Engineer: The target is a WWE domain-containing protein from Umbelopsis: MANTRWVYASGSHWVNFDRSTSQAIEKLFYVGAAGWVHVRAFGGQVYVNAPACYVCASNGYRFTIARIIE

The starting antibody Fv is: VH: QVQLQESGPGLVKPSQTLSLTCSFSGFSLSTFDVGVGWIRQPSGKGLEWLAHISYNDGKIYNPSLKSRLTISKDTSKNQVSLKITSVTAADTAVYFCARGFLPKVIIYDWGQGTLVTVSS VL: DIQMTQSTSSLSASVGDRVTITCRASQDIFRILSWYQQKPGKAVKLLIYYAGILKSGVPSRFSGSGSGTDYTLTISSLQQEDFATYFCLQSESYPLTFGQGTKLEIK

The two are predicted to dock like this:
Amino acid sequence: MANTRWVYASGSHWVNFDRSTSQAIEKLFYVGAAGWVHVRAFGGQVYVNAPACYVCASNGYRFTIARIIE
Amino acid sequence: QVQLQESGPGLVKPSQTLSLTCSFSGFSLSTFDVGVGWIRQPSGKGLEWLAHISYNDGKIYNPSLKSRLTISKDTSKNQVSLKITSVTAADTAVYFCARGFLPKVIIYDWGQGTLVTVSS
Amino acid sequence: DIQMTQSTSSLSASVGDRVTITCRASQDIFRILSWYQQKPGKAVKLLIYYAGILKSGVPSRFSGSGSGTDYTLTISSLQQEDFATYFCLQSESYPLTFGQGTKLEIK
Repeated sequence: MANTRWVYASGSHWVNFDRSTSQAIEKLFYVGAAGWVHVRAFGGQVYVNAPACYVCASNGYRFTIARIIE
Repeated sequence: QVQLQESGPGLVKPSQTLSLTCSFSGFSLSTFDVGVGWIRQPSGKGLEWLAHISYNDGKIYNPSLKSRLTISKDTSKNQVSLKITSVTAADTAVYFCARGFLPKVIIYDWGQGTLVTVSS
Repeated sequence: DIQMTQSTSSLSASVGDRVTITCRASQDIFRILSWYQQKPGKAVKLLIYYAGILKSGVPSRFSGSGSGTDYTLTISSLQQEDFATYFCLQSESYPLTFGQGTKLEIK
């Protein structure tokens, strides 16, 4: 497996998820699942759809995410 | 180091089937999130994406050519093949294979390309 | 299908110049855009993916920016080896589609 991490869009910039969140997203992606992950930076649960490259907060607001290959 | 190399017939007559093979090294199609795709470029023109096959045998085709394209892989030989049926002069191009990563098929490493000419 | 438009087909500049190449998508592609360099007789090289992530090993004079439908590739100080054609590619939706290319000529 390549050394990878996940980031989210903040305007025109990419911001790293914390390590535990990035690992949770990678696990969902690896098994082909979508699901809720608690993310402190977002103030709670976000719905992660890694194949589609987005997360969605419970209020419906959506962020693009990306998988960086290092 | 990752390398991809295309091989093809060079010259194909109209109405025949064009067969292309991509041989690669430095990665395996057994690797999660990896695949190989095909792109072509007619002389002096832009690039056109054709197809992609992923490690799990997921196949995606450009819908404008889908009825004429077949992509396949042989993971043990590190090869991916593309067939294009019923070729015409419009299929004359340089054909590239490339390694891509999921999600969203980021095209990452390219071969050098092989010219295929369709001519009587 | 998402159309990608590079409005400038050819651009001339001198070594040391700052060069900007633009790419517009026909709809939002959510920064899922890559930039490529093509030189005759050489394999196409990925420069930037996800609009702004520099591929490992690519010189830092290359950078990318943009969101929504408008994206740019910038070369901060043009070098002799940067003579090439540059393409953008969207990967948000299938089929994957390229811009027409911008040929950069060095005086």

Where do they meet?

Analyst: VH faces the target's helical Phe29 and Tyr30 and strand residues Cys53, Arg67 and Ile69. VL covers the Ser12 loop and strand residues Trp14, Ala66 and Ile68. Numbering is sequential along each chain. All structures and outcomes here are model predictions, and experiments might disagree.

Engineer: What does VH K104G do in CDR-H3?

Analyst: The modelled interface deteriorates sharply. Lys104 rests against the target's Ala52 and Cys53, whereas the glycine variant has no reliable placement. Losing that side chain and loosening the loop may both contribute.

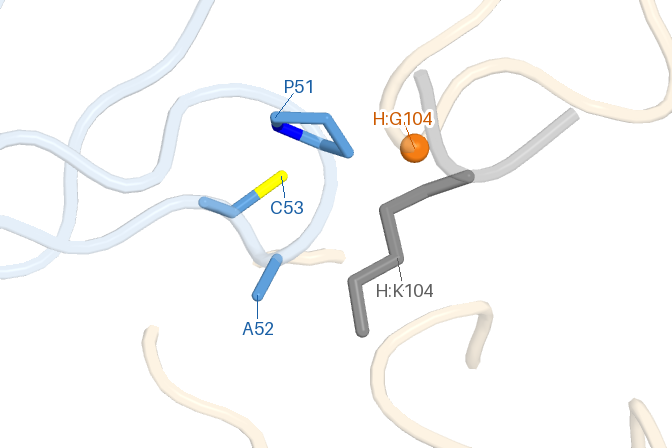
VH K104G beside target Pro51, Ala52 and Cys53, with the old side chain gray, the new orange and the target blue. Dashes in these pictures mark polar contacts in a single prediction; the text counts only contacts that most of the models share.

Engineer: And VH D33E + VH P103V + VL F30Y?

Analyst: That comes out far behind in the prediction. Originally, VH Asp33 forms a salt bridge with target Arg67, VH Pro103 nestles among Trp6, Phe29, Pro51, Cys53 and Arg67, and VL Phe30 grazes Thr64. The variant's placement is uncertain, and no single substitution can be blamed.

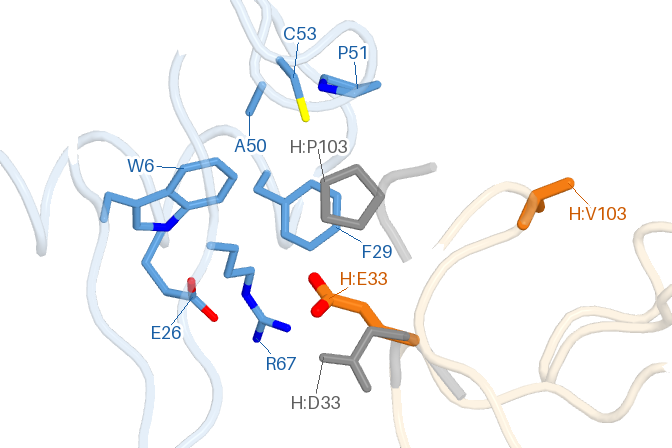
VH P103V + VH D33E, overlaid on the earlier pose, near target Phe29, Cys53 and Arg67.

Engineer: What about VL G52P in CDR-L2?

Analyst: It is predicted to be neutral. Glycine has no steady contact, while proline reaches target Trp14, and VL Arg31 gains a hydrogen bond to the target's Gly11 backbone. These additions bring no clear advantage, so glycine stays.

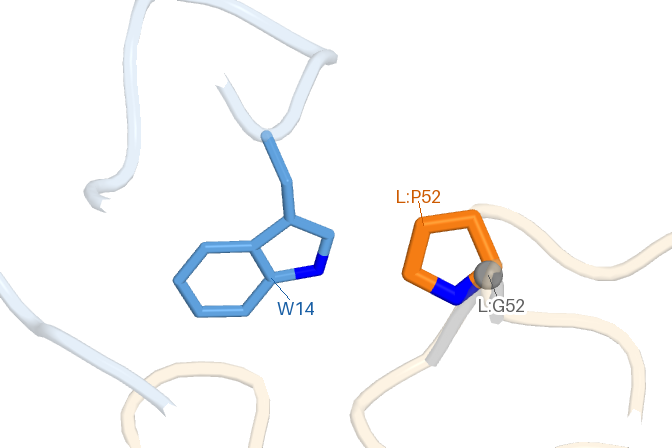
VL G52P beside target Trp14.

Engineer: How does VH P103Y fare?

Analyst: It is predicted to be strongly deleterious, with no dependable binding arrangement. Proline's compact ring fits between the target's helix and strands. Tyrosine probably suits neither that space nor the loop's shape.

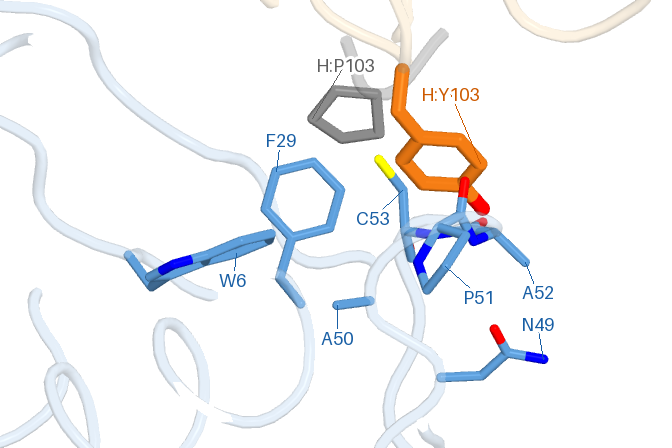
VH P103Y, overlaid on the earlier pose, near target Trp6, Phe29, Pro51 and Cys53.

Engineer: And VL G52F?

Analyst: The modelled interface improves, and this becomes the working design. Where glycine offered no side chain, phenylalanine lies against target Ser12, His13 and Trp14. VL Arg31 also gains contact with target Ala9 and hydrogen bonds to the Gly11 and His13 backbones. A broad ring plausibly covers this patch better than proline.

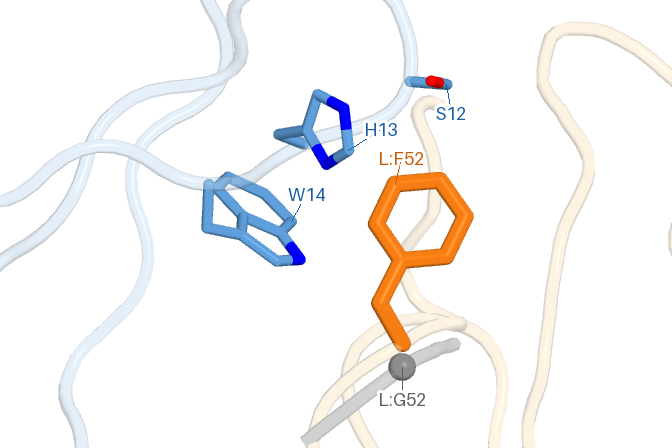
VL G52F against target Ser12, His13 and Trp14.

Engineer: What happens with VL F30S in CDR-L1?

Analyst: It falls far behind in the prediction, and no convincing complex emerges. Phe30 now hydrogen-bonds to target Thr64 through its backbone, which serine could also do. That contact does not explain the loss, though the ring may support the loop.

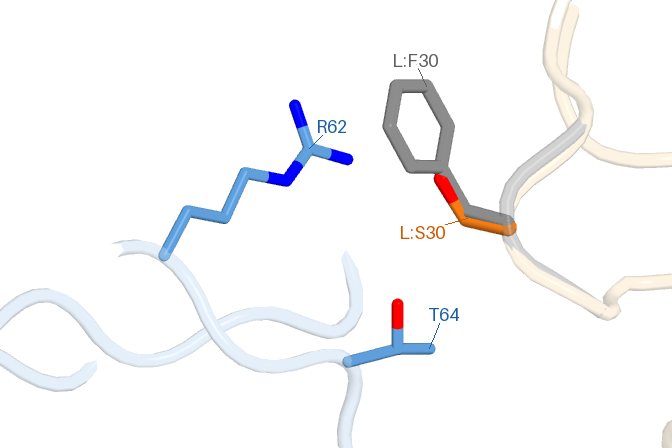
VL F30S, overlaid on the earlier pose, near target Arg62 and Thr64.

Engineer: How about VH Y108S + VL Y50S + VL F52Y?

Analyst: The modelled interface deteriorates greatly, leaving the pose unresolved. Beforehand, VH Tyr108 brushes target Ile69, and VL Phe52 covers Ser12 through Trp14. VL Tyr50 lies against Trp14 and Ala66, with a backbone hydrogen bond to Trp14. Removing its ring is a plausible cause, but this step cannot isolate it.

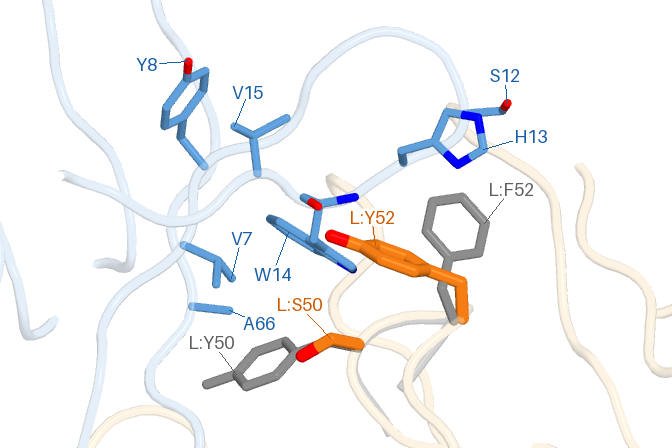
VL Y50S + VL F52Y, overlaid on the earlier pose, near target His13, Trp14 and Ala66.

Engineer: And VH F32I + VH P103F + VL Y49I?

Analyst: The combination is predicted to be strongly deleterious and cannot be placed with confidence. It replaces VH Phe32's ring against target Phe29 and Tyr30, the enclosed VH Pro103, and VL framework Tyr49, which skims Arg67 through Ile69. The earlier tyrosine result makes position 103 a suspect, without clearing the others.

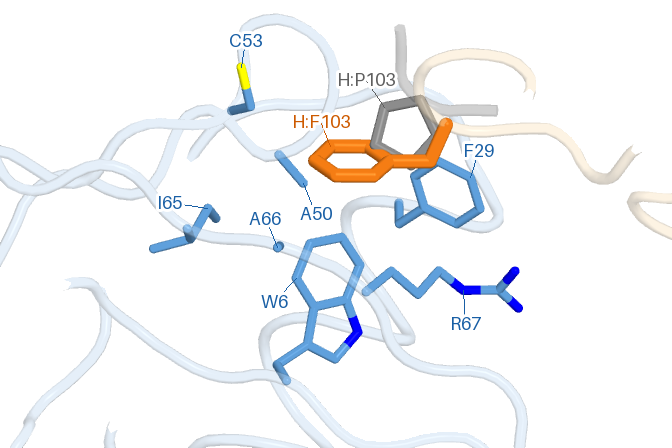
VH P103F near target Trp6, Phe29, Cys53 and Arg67.

Engineer: What does VH F101W do in CDR-H3?

Analyst: It comes out far behind in the prediction. Both rings contact target Ile69, and VH Leu102 even gains a backbone hydrogen bond to Arg67. The contacts leave this unexplained, although the wide indole may fit awkwardly.

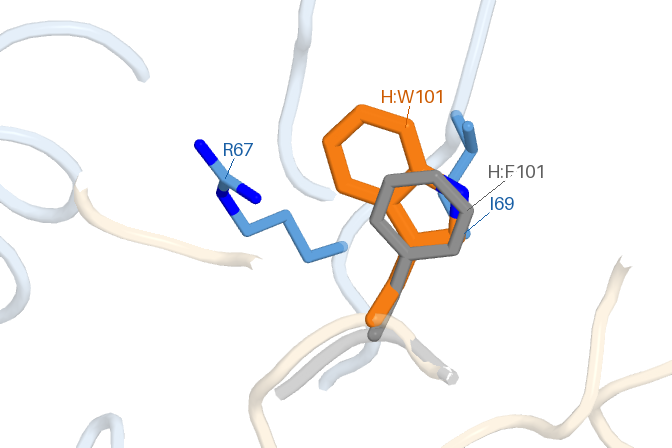
VH F101W near target Arg67 and Ile69.

Engineer: And VL R31Y in CDR-L1?

Analyst: That is predicted to be beneficial and joins the working design. Tyrosine keeps arginine's contacts with target Ala9 and Trp14 and its hydrogen bond to the Gly11 backbone. It gives up the His13 backbone bond but reaches Thr64, suggesting that ring packing serves this spot better than positive charge.

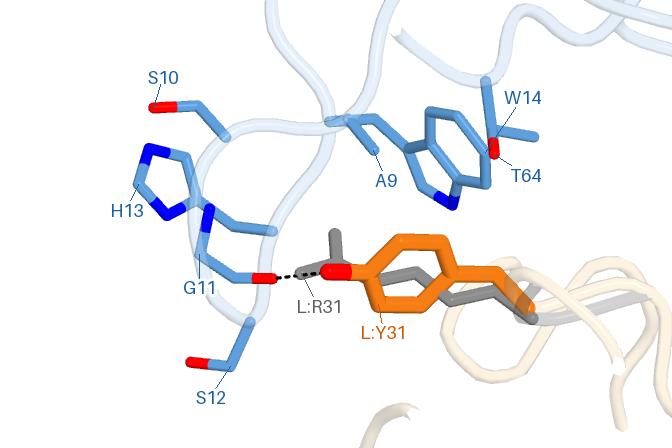
VL R31Y among target Ala9, Gly11, Trp14 and Thr64.

Engineer: What about VH F101R + VH I106F + VL Y49S?

Analyst: The prediction is essentially unchanged, so none is kept. VH Arg101 still contacts target Ile69, but VH positions 106 and 108 lose it, and VL Ser49 loses tyrosine's packing and hydrogen bond there. Contacts with target Phe29 and Cys53 also thin, while VH Leu102 gains a backbone bond to Arg67. Some packing around Ile69 appears dispensable.

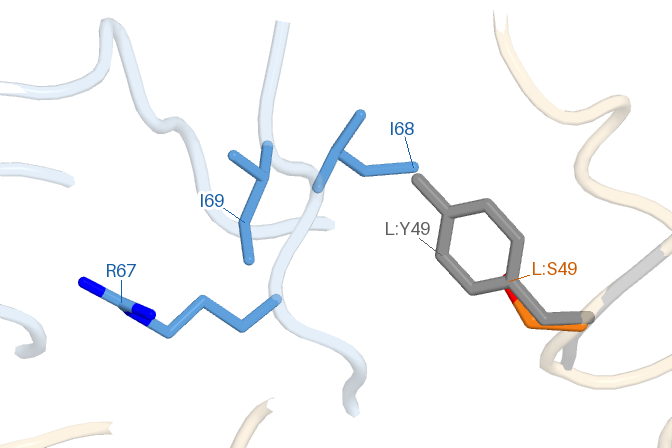
VL Y49S near target Arg67, Ile68 and Ile69.

Engineer: And VH F101Y alone?

Analyst: It is predicted to be neutral and is not adopted. Tyrosine meets target Ile69 as phenylalanine does, and its hydroxyl finds no new partner.

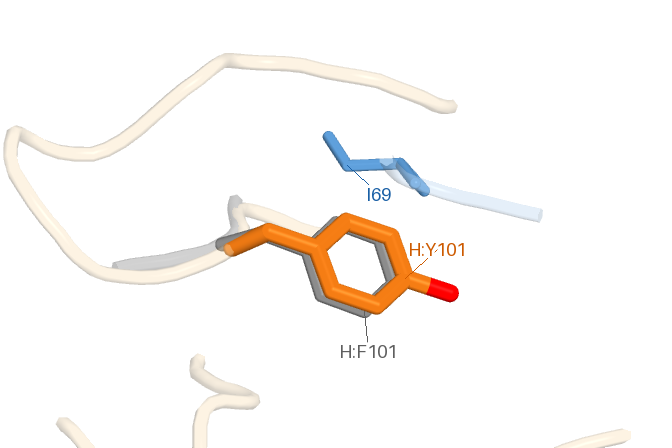
VH F101Y beside target Ile69.

Engineer: How does VH K104P fare?

Analyst: The modelled interface deteriorates severely. Proline loses lysine's contact with target Ala52 and only grazes Cys53, which VL Tyr50 also stops touching. Since both glycine and proline do poorly, lysine's reach or its backbone preferences probably matter.

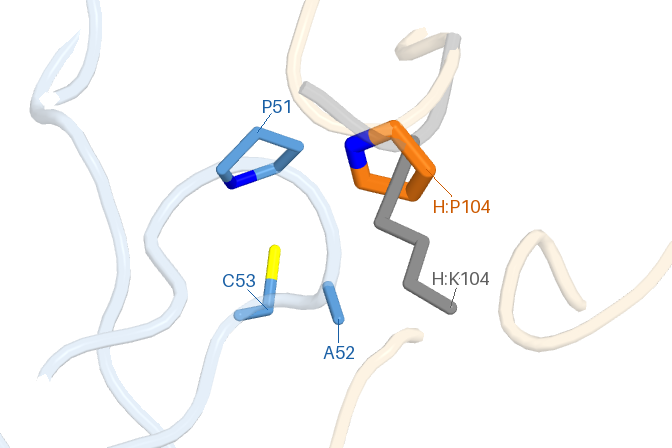
VH K104P near target Pro51, Ala52 and Cys53.

Engineer: What about VH F32Y + VL Y31W + VL F52T?

Analyst: It comes out level in the prediction, leaving the working design unchanged. VH Tyr32 retains target Phe29 and Tyr30 and adds a hydrogen bond to Glu26. VL Trp31 spreads across Gly11 through Trp14 but loses Thr64 and the Gly11 bond. VL Thr52 trades ring packing for a hydrogen bond to Trp14. Gains and losses may cancel.

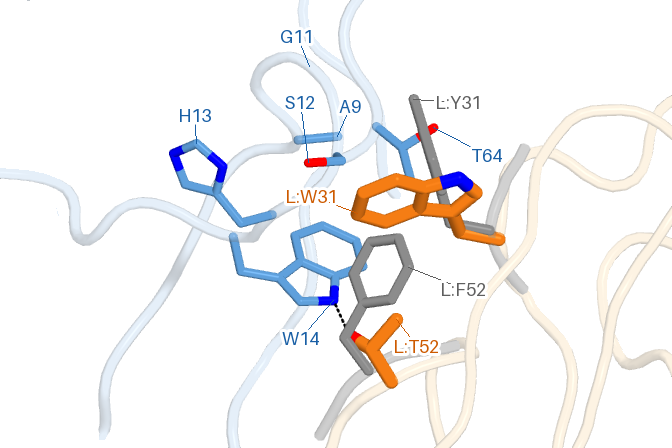
VL Y31W + VL F52T near target Gly11, Ser12, His13 and Trp14.

Engineer: And VH F101Y + VH Y108R + VL I32F?

Analyst: This comes out ahead in the prediction, and all three enter the working design. VL Phe32 settles against target Cys53 and Thr64, which isoleucine only brushed. VL Tyr50 gains Arg67 and Ile68, hydrogen-bonding to the Arg67 backbone. VH Tyr101 keeps Ile69, while VH Arg108 loses it. VH Pro103 lets go of Trp6 and Pro51, and VH Lys104 of Ala52. Fuller VL packing could explain the gain, but neither I32F nor Y108R is tested alone.

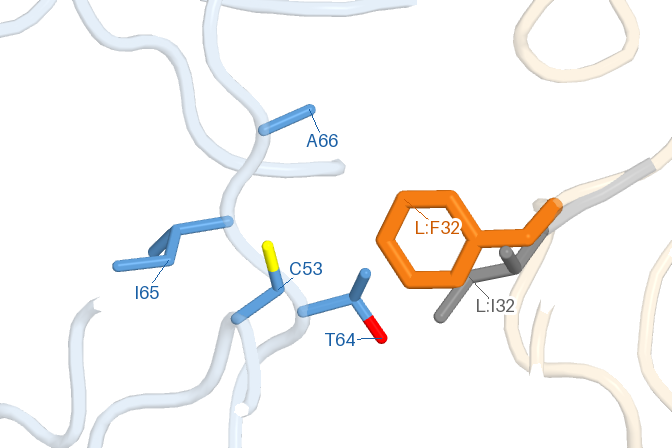
VL I32F near target Cys53 and Thr64.

Engineer: What does VH D33E do by itself in CDR-H1?

Analyst: It is predicted to be neutral, so aspartate stays. The longer glutamate gives up the salt bridge with target Arg67 and contacts Phe29, while VH Phe32 picks up Arg67. That packing may compensate for the lost charge pair.

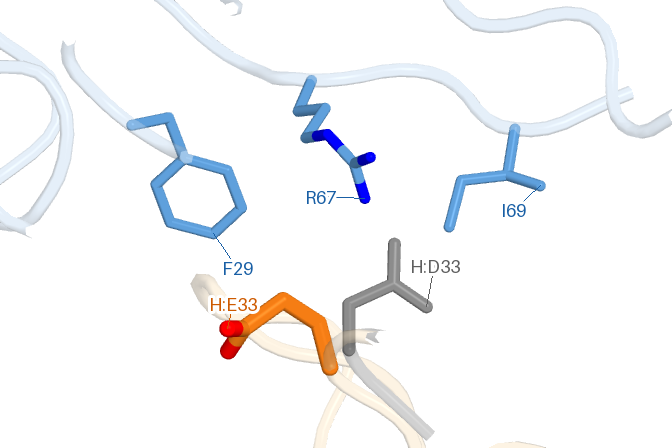
VH D33E near target Phe29 and Arg67.

Engineer: Which design is best overall?

Analyst: The one carrying VH F101Y + VH Y108R + VL R31Y + VL I32F + VL G52F. It is predicted to be far better than the start, with a confidently modelled interface: VH: QVQLQESGPGLVKPSQTLSLTCSFSGFSLSTFDVGVGWIRQPSGKGLEWLAHISYNDGKIYNPSLKSRLTISKDTSKNQVSLKITSVTAADTAVYFCARGYLPKVIIRDWGQGTLVTVSS VL: DIQMTQSTSSLSASVGDRVTITCRASQDIFYFLSWYQQKPGKAVKLLIYYAFILKSGVPSRFSGSGSGTDYTLTISSLQQEDFATYFCLQSESYPLTFGQGTKLEIK

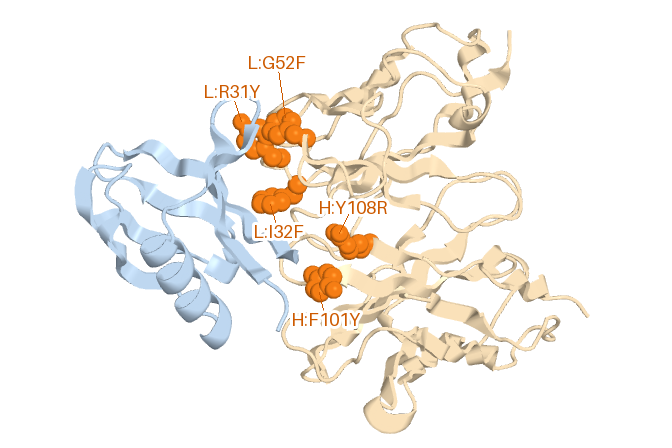
The final complex, target pale blue and binder pale orange, with side chains that differ from the start as orange spheres.

Engineer: What does this target want from a binder?

Analyst: The predictions favor aromatic VL side chains around target Trp14. Tyr31 and Phe52 each help as single substitutions, alongside the existing Tyr50 and Ile53. VL Phe32 against target Cys53 and Thr64 looks useful, though its contribution is not isolated.

In VH, they favor compact Pro103 among target Phe29, Cys53 and Arg67, with long Lys104 beside Cys53. Phe32 supplies a ring against the target's Phe29 and Tyr30, and either phenylalanine or tyrosine at 101 suits Ile69. The salt bridge from VH Asp33 appears replaceable.

They argue against tyrosine or similar bulk at VH 103, glycine or proline at VH 104, tryptophan at VH 101, and serine at VL 30.